Editing a nanobody against a DUF5666 domain-containing protein

The surface covered by this nanobody consisted mostly of loops on its target, a DUF5666 domain-containing protein from Planctomycetota. Glycines left stretches of backbone accessible, prolines, valines and a methionine offered nonpolar patches, and a few charged side chains lay among them. All structures and binding effects described here came from computational prediction, and none was measured in a laboratory.

Target sequence: MSDAPIITGPKSVGVLNKEDDGMVTLKVPGTDYQFKLVPKGETTSSNGEMISGIISAQAERVDVITAGGKFVEPVYGRPRRVQGMITGGDVAANVIIVNAGGAVVHAKLMDLQKAGDFMIGQNVSFDVKPGSTFELSK

Starting nanobody: QVQLQESGGGLVQPGGSLRLSCIASGRNFIIKFTGWFRQVPGKERTFVSGIDFKTDKKYYVNSVKGRFTISRDRAKNTVYLQMNSLKPEDTAVYYCAARVSSAPGWYWGQGTQVTVSS

The two are predicted to dock like this:
Amino acid sequence: MSDAPIITGPKSVGVLNKEDDGMVTLKVPGTDYQFKLVPKGETTSSNGEMISGIISAQAERVDVITAGGKFVEPVYGRPRRVQGMITGGDVAANVIIVNAGGAVVHAKLMDLQKAGDFMIGQNVSFDVKPGSTFELSK
Amino acid sequence: QVQLQESGGGLVQPGGSLRLSCIASGRNFIIKFTGWFRQVPGKERTFVSGIDFKTDKKYYVNSVKGRFTISRDRAKNTVYLQMNSLKPEDTAVYYCAARVSSAPGWYWGQGTQVTVSS
Repeated sequence: MSDAPIITGPKSVGVLNKEDDGMVTLKVPGTDYQFKLVPKGETTSSNGEMISGIISAQAERVDVITAGGKFVEPVYGRPRRVQGMITGGDVAANVIIVNAGGAVVHAKLMDLQKAGDFMIGQNVSFDVKPGSTFELSK
Repeated sequence: QVQLQESGGGLVQPGGSLRLSCIASGRNFIIKFTGWFRQVPGKERTFVSGIDFKTDKKYYVNSVKGRFTISRDRAKNTVYLQMNSLKPEDTAVYYCAARVSSAPGWYWGQGTQVTVSS
């Protein structure tokens, strides 16, 4: 990616529900995905609503791959692994934005990797740490 | 595999109406969900309305509830967005998007311009 931040593509959309344990579930219509995520910011007023927002994750080592599908694993629960195409990033925040099909994931890179060393259109695969968040779009 | 074509955009005065259409064509697909997104220059596409083809459940963002109605014609593989009581803030390029059985993610149309101005 170049020097300037590039934010592209739509945010993740889905039906948001509050869980008893303080987490939220994002159910993605047209797919089987149901993501369990840590809410960031106010989410209570959108319970049960179709909304847009940002899924953010802390990536472990991000590998560039030559081919592959777009997915998040598992289909139900907290994201553990993300695979997809880079559609943007934020070099200053050290973030890549990955279209994983059922979700768009803003992946914070570890300090050993720099978002500026990746290119839009590259396919990537990576594990994510626990604690992926969901923040409603304004 | 699937192609989406929007139509029905145009210039309209505040308070006016437009009906957008999204026609799906191609081979070997089953639509699971069709949505409408809109984009203002310099900003990202945002969800407006959608319909789940399995349940027929309809979804709207709050800013359009009561003014926009999504519907479909199963025989014509067409989804409509009826937009009433249009406001200047509805001005945008409107995109049809679909999720289908053959691939995860969104298939996008080319977009149709809606301009609401006095």

Residues are numbered sequentially along each chain, without an antibody numbering scheme. At the start, all three of the binder's variable loops (CDRs) touched the target, through Lys32 and Phe33 in CDR1, Tyr59 in CDR2, and Arg99 and Pro104 in CDR3. Its framework also took part: Phe37, Phe47 and Trp108 together covered target Pro10, Val13 and Met50, while Glu44 and Lys65 formed salt bridges with target Lys11 and Glu49, respectively. Each mutant was made from the best design so far, called the incumbent, and compared with it.

Mutant 1. Tyr59Trp in CDR2 and Arg99Tyr in CDR3 greatly reduced predicted binding, and the starting design remained the incumbent. Binder Tyr59 had rested against target Val15 and Met50. Arg99 had lain along target Gly30 and Thr31 while hydrogen bonding to the backbone of Gly101. The mutant could not be placed reliably on the target, so its contacts were unknown. A rigid tyrosine may have lacked arginine's flexible reach, or tryptophan may have been too bulky, but the paired edits could not be judged separately.

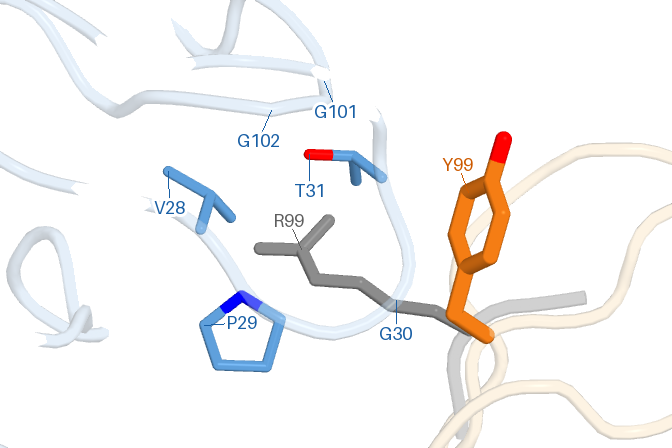
Arg99Tyr laid onto the earlier design's pose near target Gly30, Thr31 and Gly101, with the old side chain gray, the new one orange and target residues blue. Throughout, dashed lines are the polar contacts of just the one model drawn; only those that persist from model to model count as bonds in the text.

Mutant 2. With the single CDR3 edit Gly105Glu, predicted affinity rose. Glycine, which has no side chain, had only grazed target Gly101. The glutamate lay against target Lys70 and formed a salt bridge with it, and binder Arg99 gained a hydrogen bond to the backbone of target Pro29. Because the edit came alone, it earned the credit, most plausibly for bringing a negative charge to the positive lysine. This mutant became the incumbent.

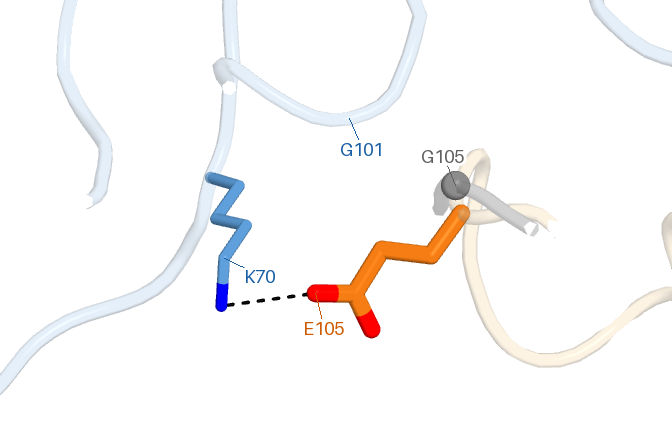
Gly105Glu with target Lys70 and Gly101.

Mutant 3. Arg99Asn, Pro104Ala and Glu105Lys, all in CDR3, made the modelled interaction much weaker and were discarded. In the incumbent, Arg99 had bonded to the backbone of target Pro29 and Gly101, Pro104 had sat against target Tyr33 and Gly101, and Glu105 had paired with target Lys70. No dependable arrangement emerged for the mutant. Each edit carried a possible cost: asparagine is shorter than arginine, alanine restrains a loop less than proline, and lysine would face a like charge.

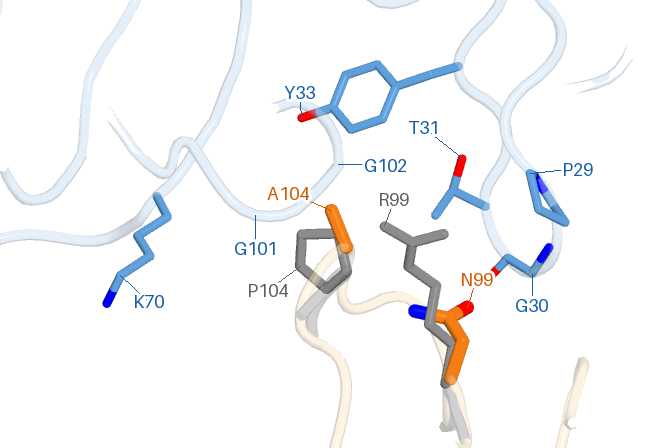
Arg99Asn and Pro104Ala laid onto the earlier design's pose, with target Pro29, Gly30, Tyr33 and Gly101.

Mutant 4. When CDR1 received Lys32Gln and Phe33Tyr, predicted affinity fell sharply, so the incumbent stayed. Binder Lys32 had touched target Gly30, and Phe33 had nestled against target Pro29 and Met50. The mutant's position was too uncertain to read new contacts from it. Tyrosine adds only a hydroxyl to phenylalanine, but burying that group against nonpolar residues without a bonding partner can be costly. Losing the lysine's charge could also have mattered.

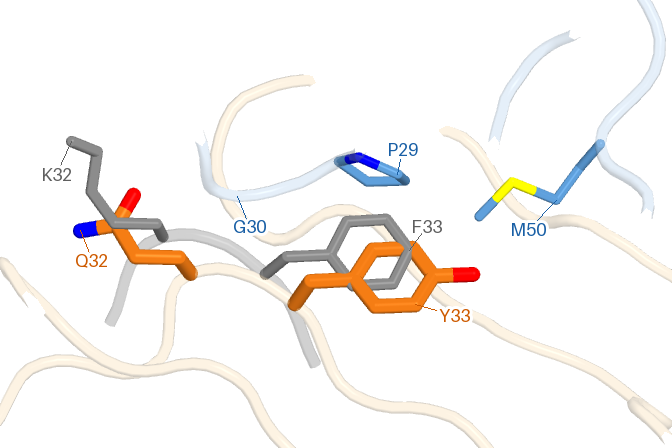
Phe33Tyr and Lys32Gln with target Pro29, Gly30 and Met50.

Mutant 5. Lys32Arg in CDR1, Phe53Trp in CDR2 and Pro104Ser in CDR3 improved predicted binding, and all three were carried forward. Binder Arg32 kept the contact with target Gly30, extended to Thr31 and formed a salt bridge with Asp32. Its longer side chain and broad charged tip apparently reached a partner that lysine had not. Ser104 gave up proline's contact with target Tyr33 but stayed against Gly101 and hydrogen bonded to the backbone of Gly102. Neither residue at binder position 53 touched the target consistently. The new polar bonds were the likeliest explanation, although no edit was tested alone.

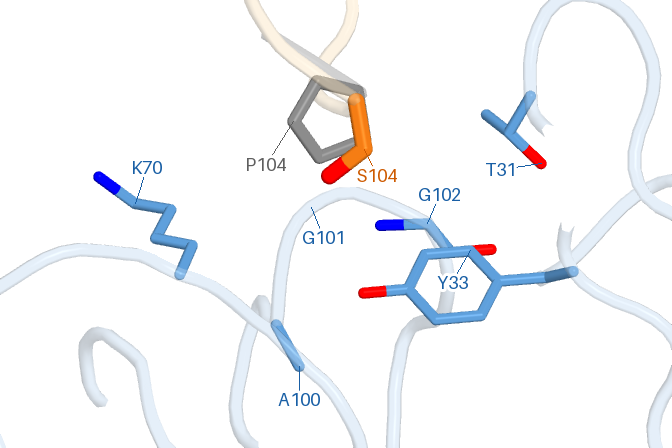
Pro104Ser with target Tyr33, Lys70, Gly101 and Gly102.

Mutant 6. The modelled interaction got far weaker with Phe33Tyr in CDR1 and Arg99His in CDR3, and neither was kept. Binder Phe33 had covered target Pro29, Gly30 and Met50, while Arg99 had linked two target loops through the backbone of Pro29 and Gly101. The mutant yielded no trustworthy complex. Histidine, shorter and usually neutral, probably could not make the same link. Tyrosine at binder position 33 had now appeared in two losses, though always beside another suspect.

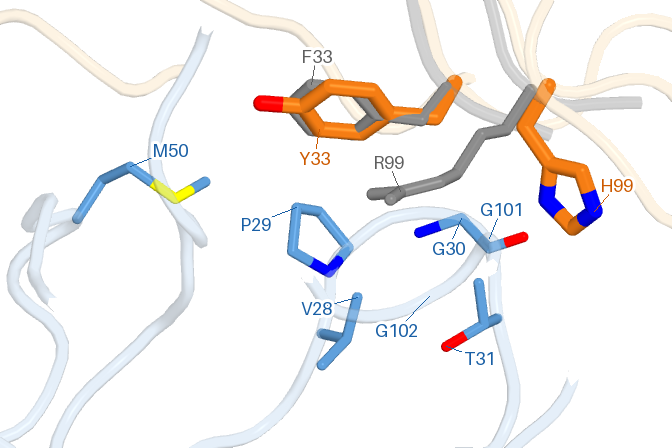
Arg99His and Phe33Tyr laid onto the earlier design's pose, with target Pro29, Gly30, Met50 and Gly101.

Mutant 7. Pairing Lys57Leu in CDR2 with Glu105Arg in CDR3 caused a large fall in predicted affinity, leaving the incumbent in place. Binder position 57 made no lasting contact before or after the edit. At position 105, the salt bridge and close contact with target Lys70 disappeared, and arginine found no stable partner. The charge reversal was therefore the more likely cause, in agreement with mutant 2, though an indirect effect of the leucine could not be excluded.

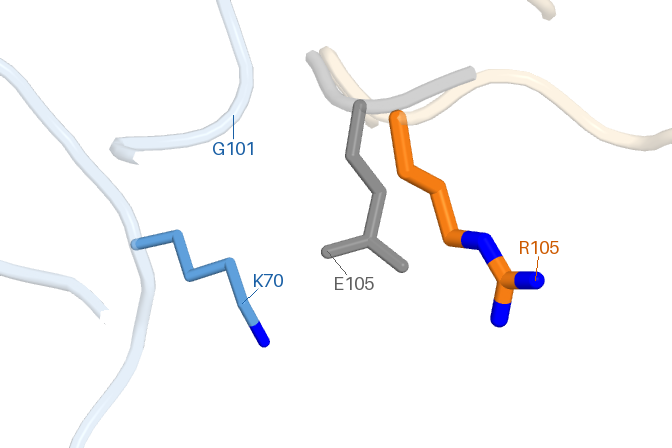
Glu105Arg with target Lys70 and Gly101.

Mutant 8. Arg32Gly in CDR1 and Arg99Ser in CDR3 left predicted binding much reduced and were dropped. Binder Gly32 only brushed target Gly30, with no salt bridge to Asp32. Ser99 still bonded to the backbone of target Pro29 but no longer reached Gly101 or lay along Gly30 and Thr31. The nanobody shifted: its Ser104 rearranged its bonding to the backbone of target Gly102 and gained a bond to that of Lys70, while binder Phe33 left target Gly30 and binder Trp108 left target Pro10. Shortening two long side chains seemed to unsettle the wider interface.

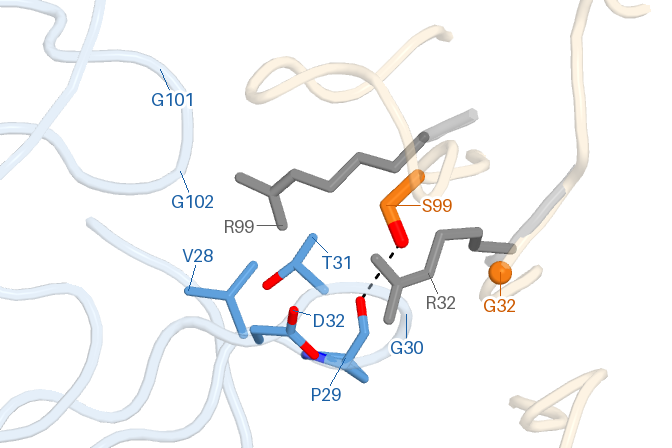
Arg99Ser and Arg32Gly with target Pro29, Gly30, Thr31, Asp32 and Gly101.

Mutant 9. After the CDR3 edits Ser104Gly and Glu105Arg, the modelled interaction was far weaker, and the incumbent stood. Binder Gly104 lost serine's hydrogen bond to target Gly102, and Arg105 merely skimmed target Gly101 where glutamate had paired with Lys70. The binder moved, separating its Arg32 from target Thr31 and its Trp108 from target Pro10. A positive charge near target Lys70 again looked unfavorable, and glycine may have added a cost by loosening the loop.

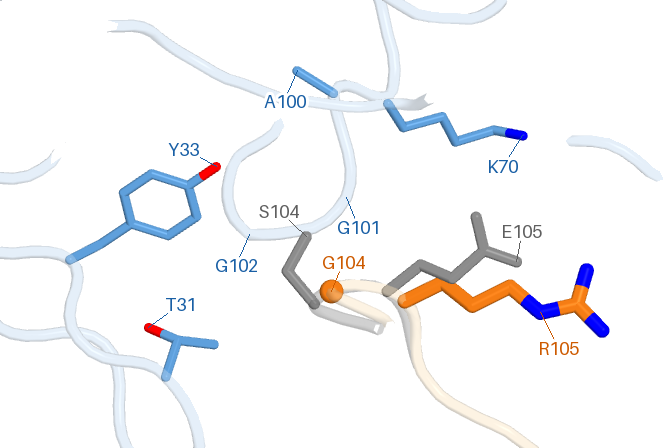
Ser104Gly and Glu105Arg with target Lys70, Gly101 and Gly102.

Mutant 10. Arg32Thr in CDR1 came with Arg99Ala and Ser104His in CDR3, and predicted affinity fell steeply. Binder Thr32 touched target Gly30 and bonded to its backbone but lacked the salt bridge to Asp32. Ala99 retained only a contact with target Gly30, and His104 bonded to target Gly102 backbone to backbone. As the binder shifted, its Lys65 lost the salt bridge with target Glu49 and its Phe33 left target Gly30. The new hydrogen bonds apparently could not replace what the arginines had supplied, and the edits were set aside.

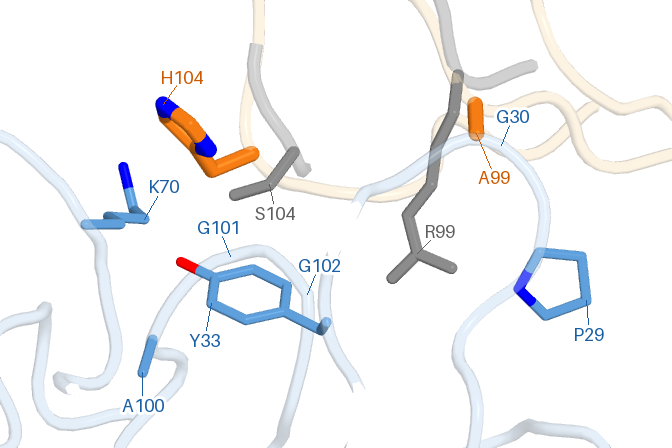
Ser104His and Arg99Ala with target Pro29, Gly30, Gly101 and Gly102.

Mutant 11. Editing CDR3 with Arg99Leu, Ser104Gly and Glu105Leu greatly reduced predicted binding, so nothing was carried forward. The old residues had provided hydrogen bonds to the backbone of target Pro29, Gly101 and Gly102, plus the salt bridge to Lys70. No reliable placement was found for the mutant. Leucine's side chain can neither hydrogen bond nor pair with a charge, and glycine has none, so the loop had probably lost the chemistry that suited this polar patch.

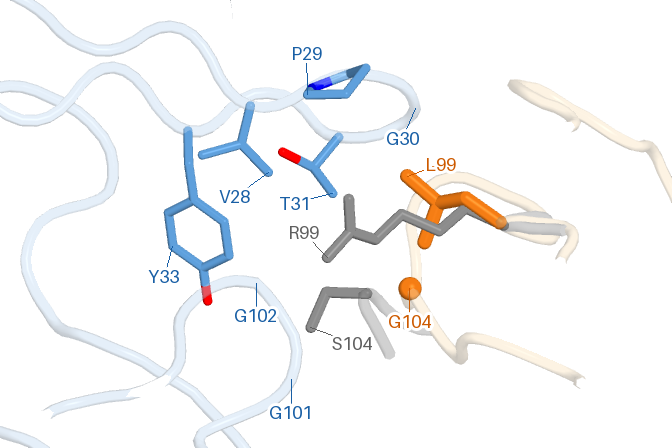
Arg99Leu and Ser104Gly laid onto the earlier design's pose, with target Pro29, Thr31, Gly101 and Gly102.

Mutant 12. Arg99Leu and Ser104Gly, this time with Glu105 retained, made the modelled interaction much weaker than the incumbent's and were rejected. Binder Leu99 touched only target Thr31, and Gly104 scarcely met target Gly101 and Gly102. In a shifted position, binder Asp52 bonded to the backbone of target Gly30 and binder Glu105 to target Asn99, but the losses included the salt bridge from binder Arg32 to target Asp32. Keeping the glutamate was thus insufficient, which suggested that the hydrogen bonds from CDR3 to the target's backbone mattered in themselves.

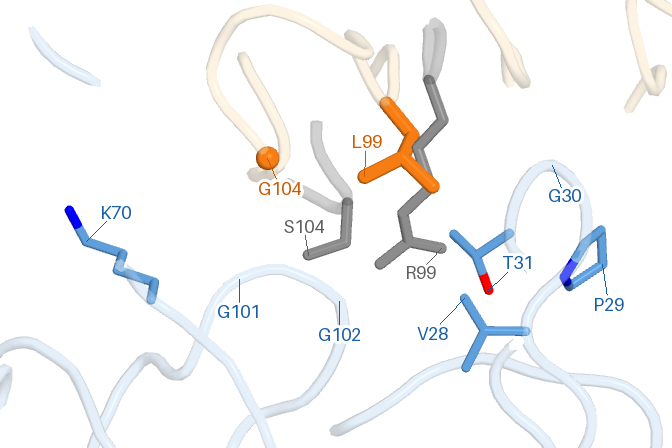
Arg99Leu and Ser104Gly with target Pro29, Gly30, Thr31, Gly101 and Gly102.

Mutant 13. When CDR1 received Phe29Leu and Thr34Met, the modelled interaction got stronger, and this mutant became the incumbent. Neither position held a steady contact with the target before or after. Elsewhere, binder Tyr59 gained a contact with target Pro29, and binder Ser104 with target Tyr33. The edits may have adjusted how the loops sat, but direct contacts did not explain the gain, and neither edit could be credited alone.

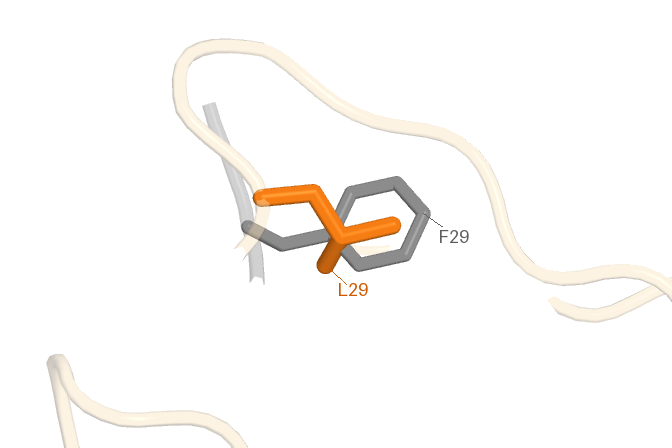
Phe29Leu, with no target residue close enough to be drawn.

Mutant 14. With Arg32Gln in CDR1 and Ser104Thr in CDR3, predicted affinity fell, and the incumbent was retained. Binder Gln32 still touched target Gly30 but lost Thr31 and the salt bridge to Asp32. Thr104 preserved serine's contacts with target Thr31 and Tyr33 and its bond to the backbone of Gly102, and also touched Gly101. Binder Phe37 gained target Val13, while binder Tyr59 lost target Pro29. Since threonine kept a hydroxyl and the hydrogen bond, the missing charge at binder position 32 seemed the likelier cause.

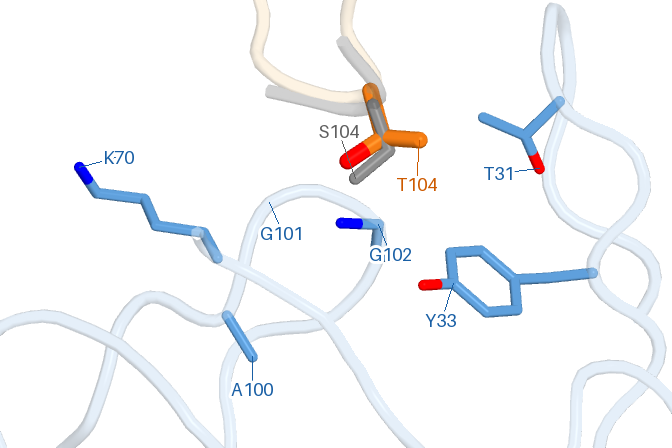
Ser104Thr with target Thr31, Tyr33, Gly101 and Gly102.

Mutant 15. The single CDR2 edit Tyr59Phe left predicted binding essentially unchanged and was not adopted. Like tyrosine, the phenylalanine lay against target Pro29 and Met50. It also reached target Val15, and binder Lys57 gained a hydrogen bond to the backbone of target Gly48. The ring therefore appeared to do the work at this position, with the hydroxyl dispensable, and the added contacts brought no clear benefit.

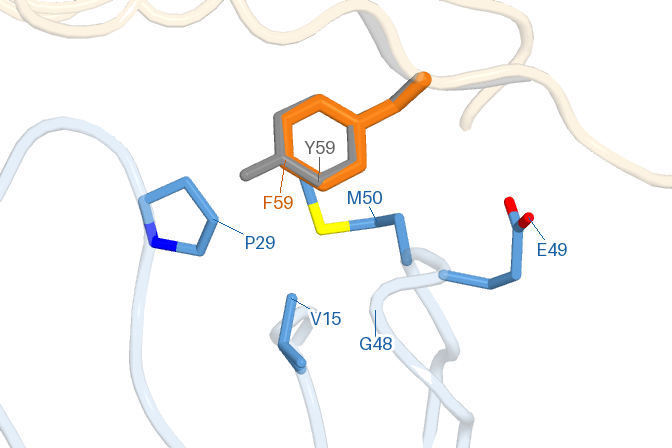
Tyr59Phe with target Val15, Pro29, Gly48 and Met50.

The best design overall was mutant 13, which carried Phe29Leu, Lys32Arg, Thr34Met, Phe53Trp, Pro104Ser and Gly105Glu. Its predicted binding was greatly improved over the start, and its interface was modelled with confidence.

Final nanobody: QVQLQESGGGLVQPGGSLRLSCIASGRNLIIRFMGWFRQVPGKERTFVSGIDWKTDKKYYVNSVKGRFTISRDRAKNTVYLQMNSLKPEDTAVYYCAARVSSASEWYWGQGTQVTVSS

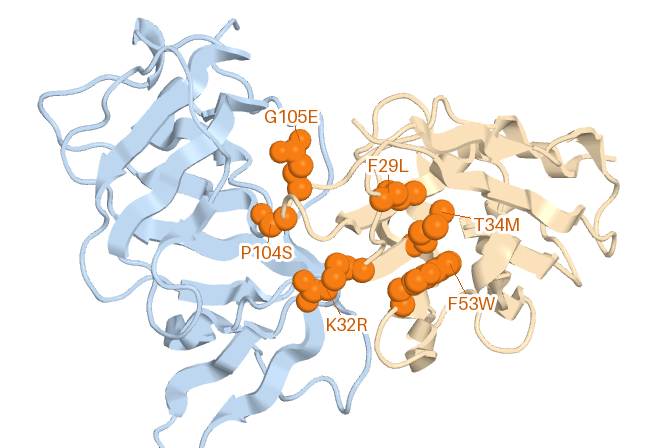
The whole final complex, with the target pale blue, the binder pale orange and the side chains that differ from the start as orange spheres.

The predictions favored a binder that matched the target's charges and hydrogen bonded to its exposed loop backbone. The clearest case was glutamate at binder position 105, opposite target Lys70. Arginine at position 32 reached target Asp32, and arginine at position 99 spanned the backbone of target Pro29 and Gly101. Every mutant lacking Arg99 had far weaker predicted binding, although each carried other edits too. A small hydroxyl-bearing residue at position 104 appeared to suit the backbone of target Gly102.

Around these polar contacts, the favored design placed aromatic rings on nonpolar patches: binder Phe33, Phe47 and Tyr59 around target Met50, with phenylalanine serving about equally at 59, and binder Phe37 and Trp108 on target Pro10. It retained the framework salt bridges from Glu44 and Lys65, which were never edited, and benefited from Leu29 and Met34 as a pair. The predictions argued against a positive charge at binder position 105, short, aromatic or nonpolar replacements at 99, and neutral residues at 32. Glycine at 104, tyrosine at 33 and tryptophan at 59 also warranted caution, though each was seen only alongside other suspect edits.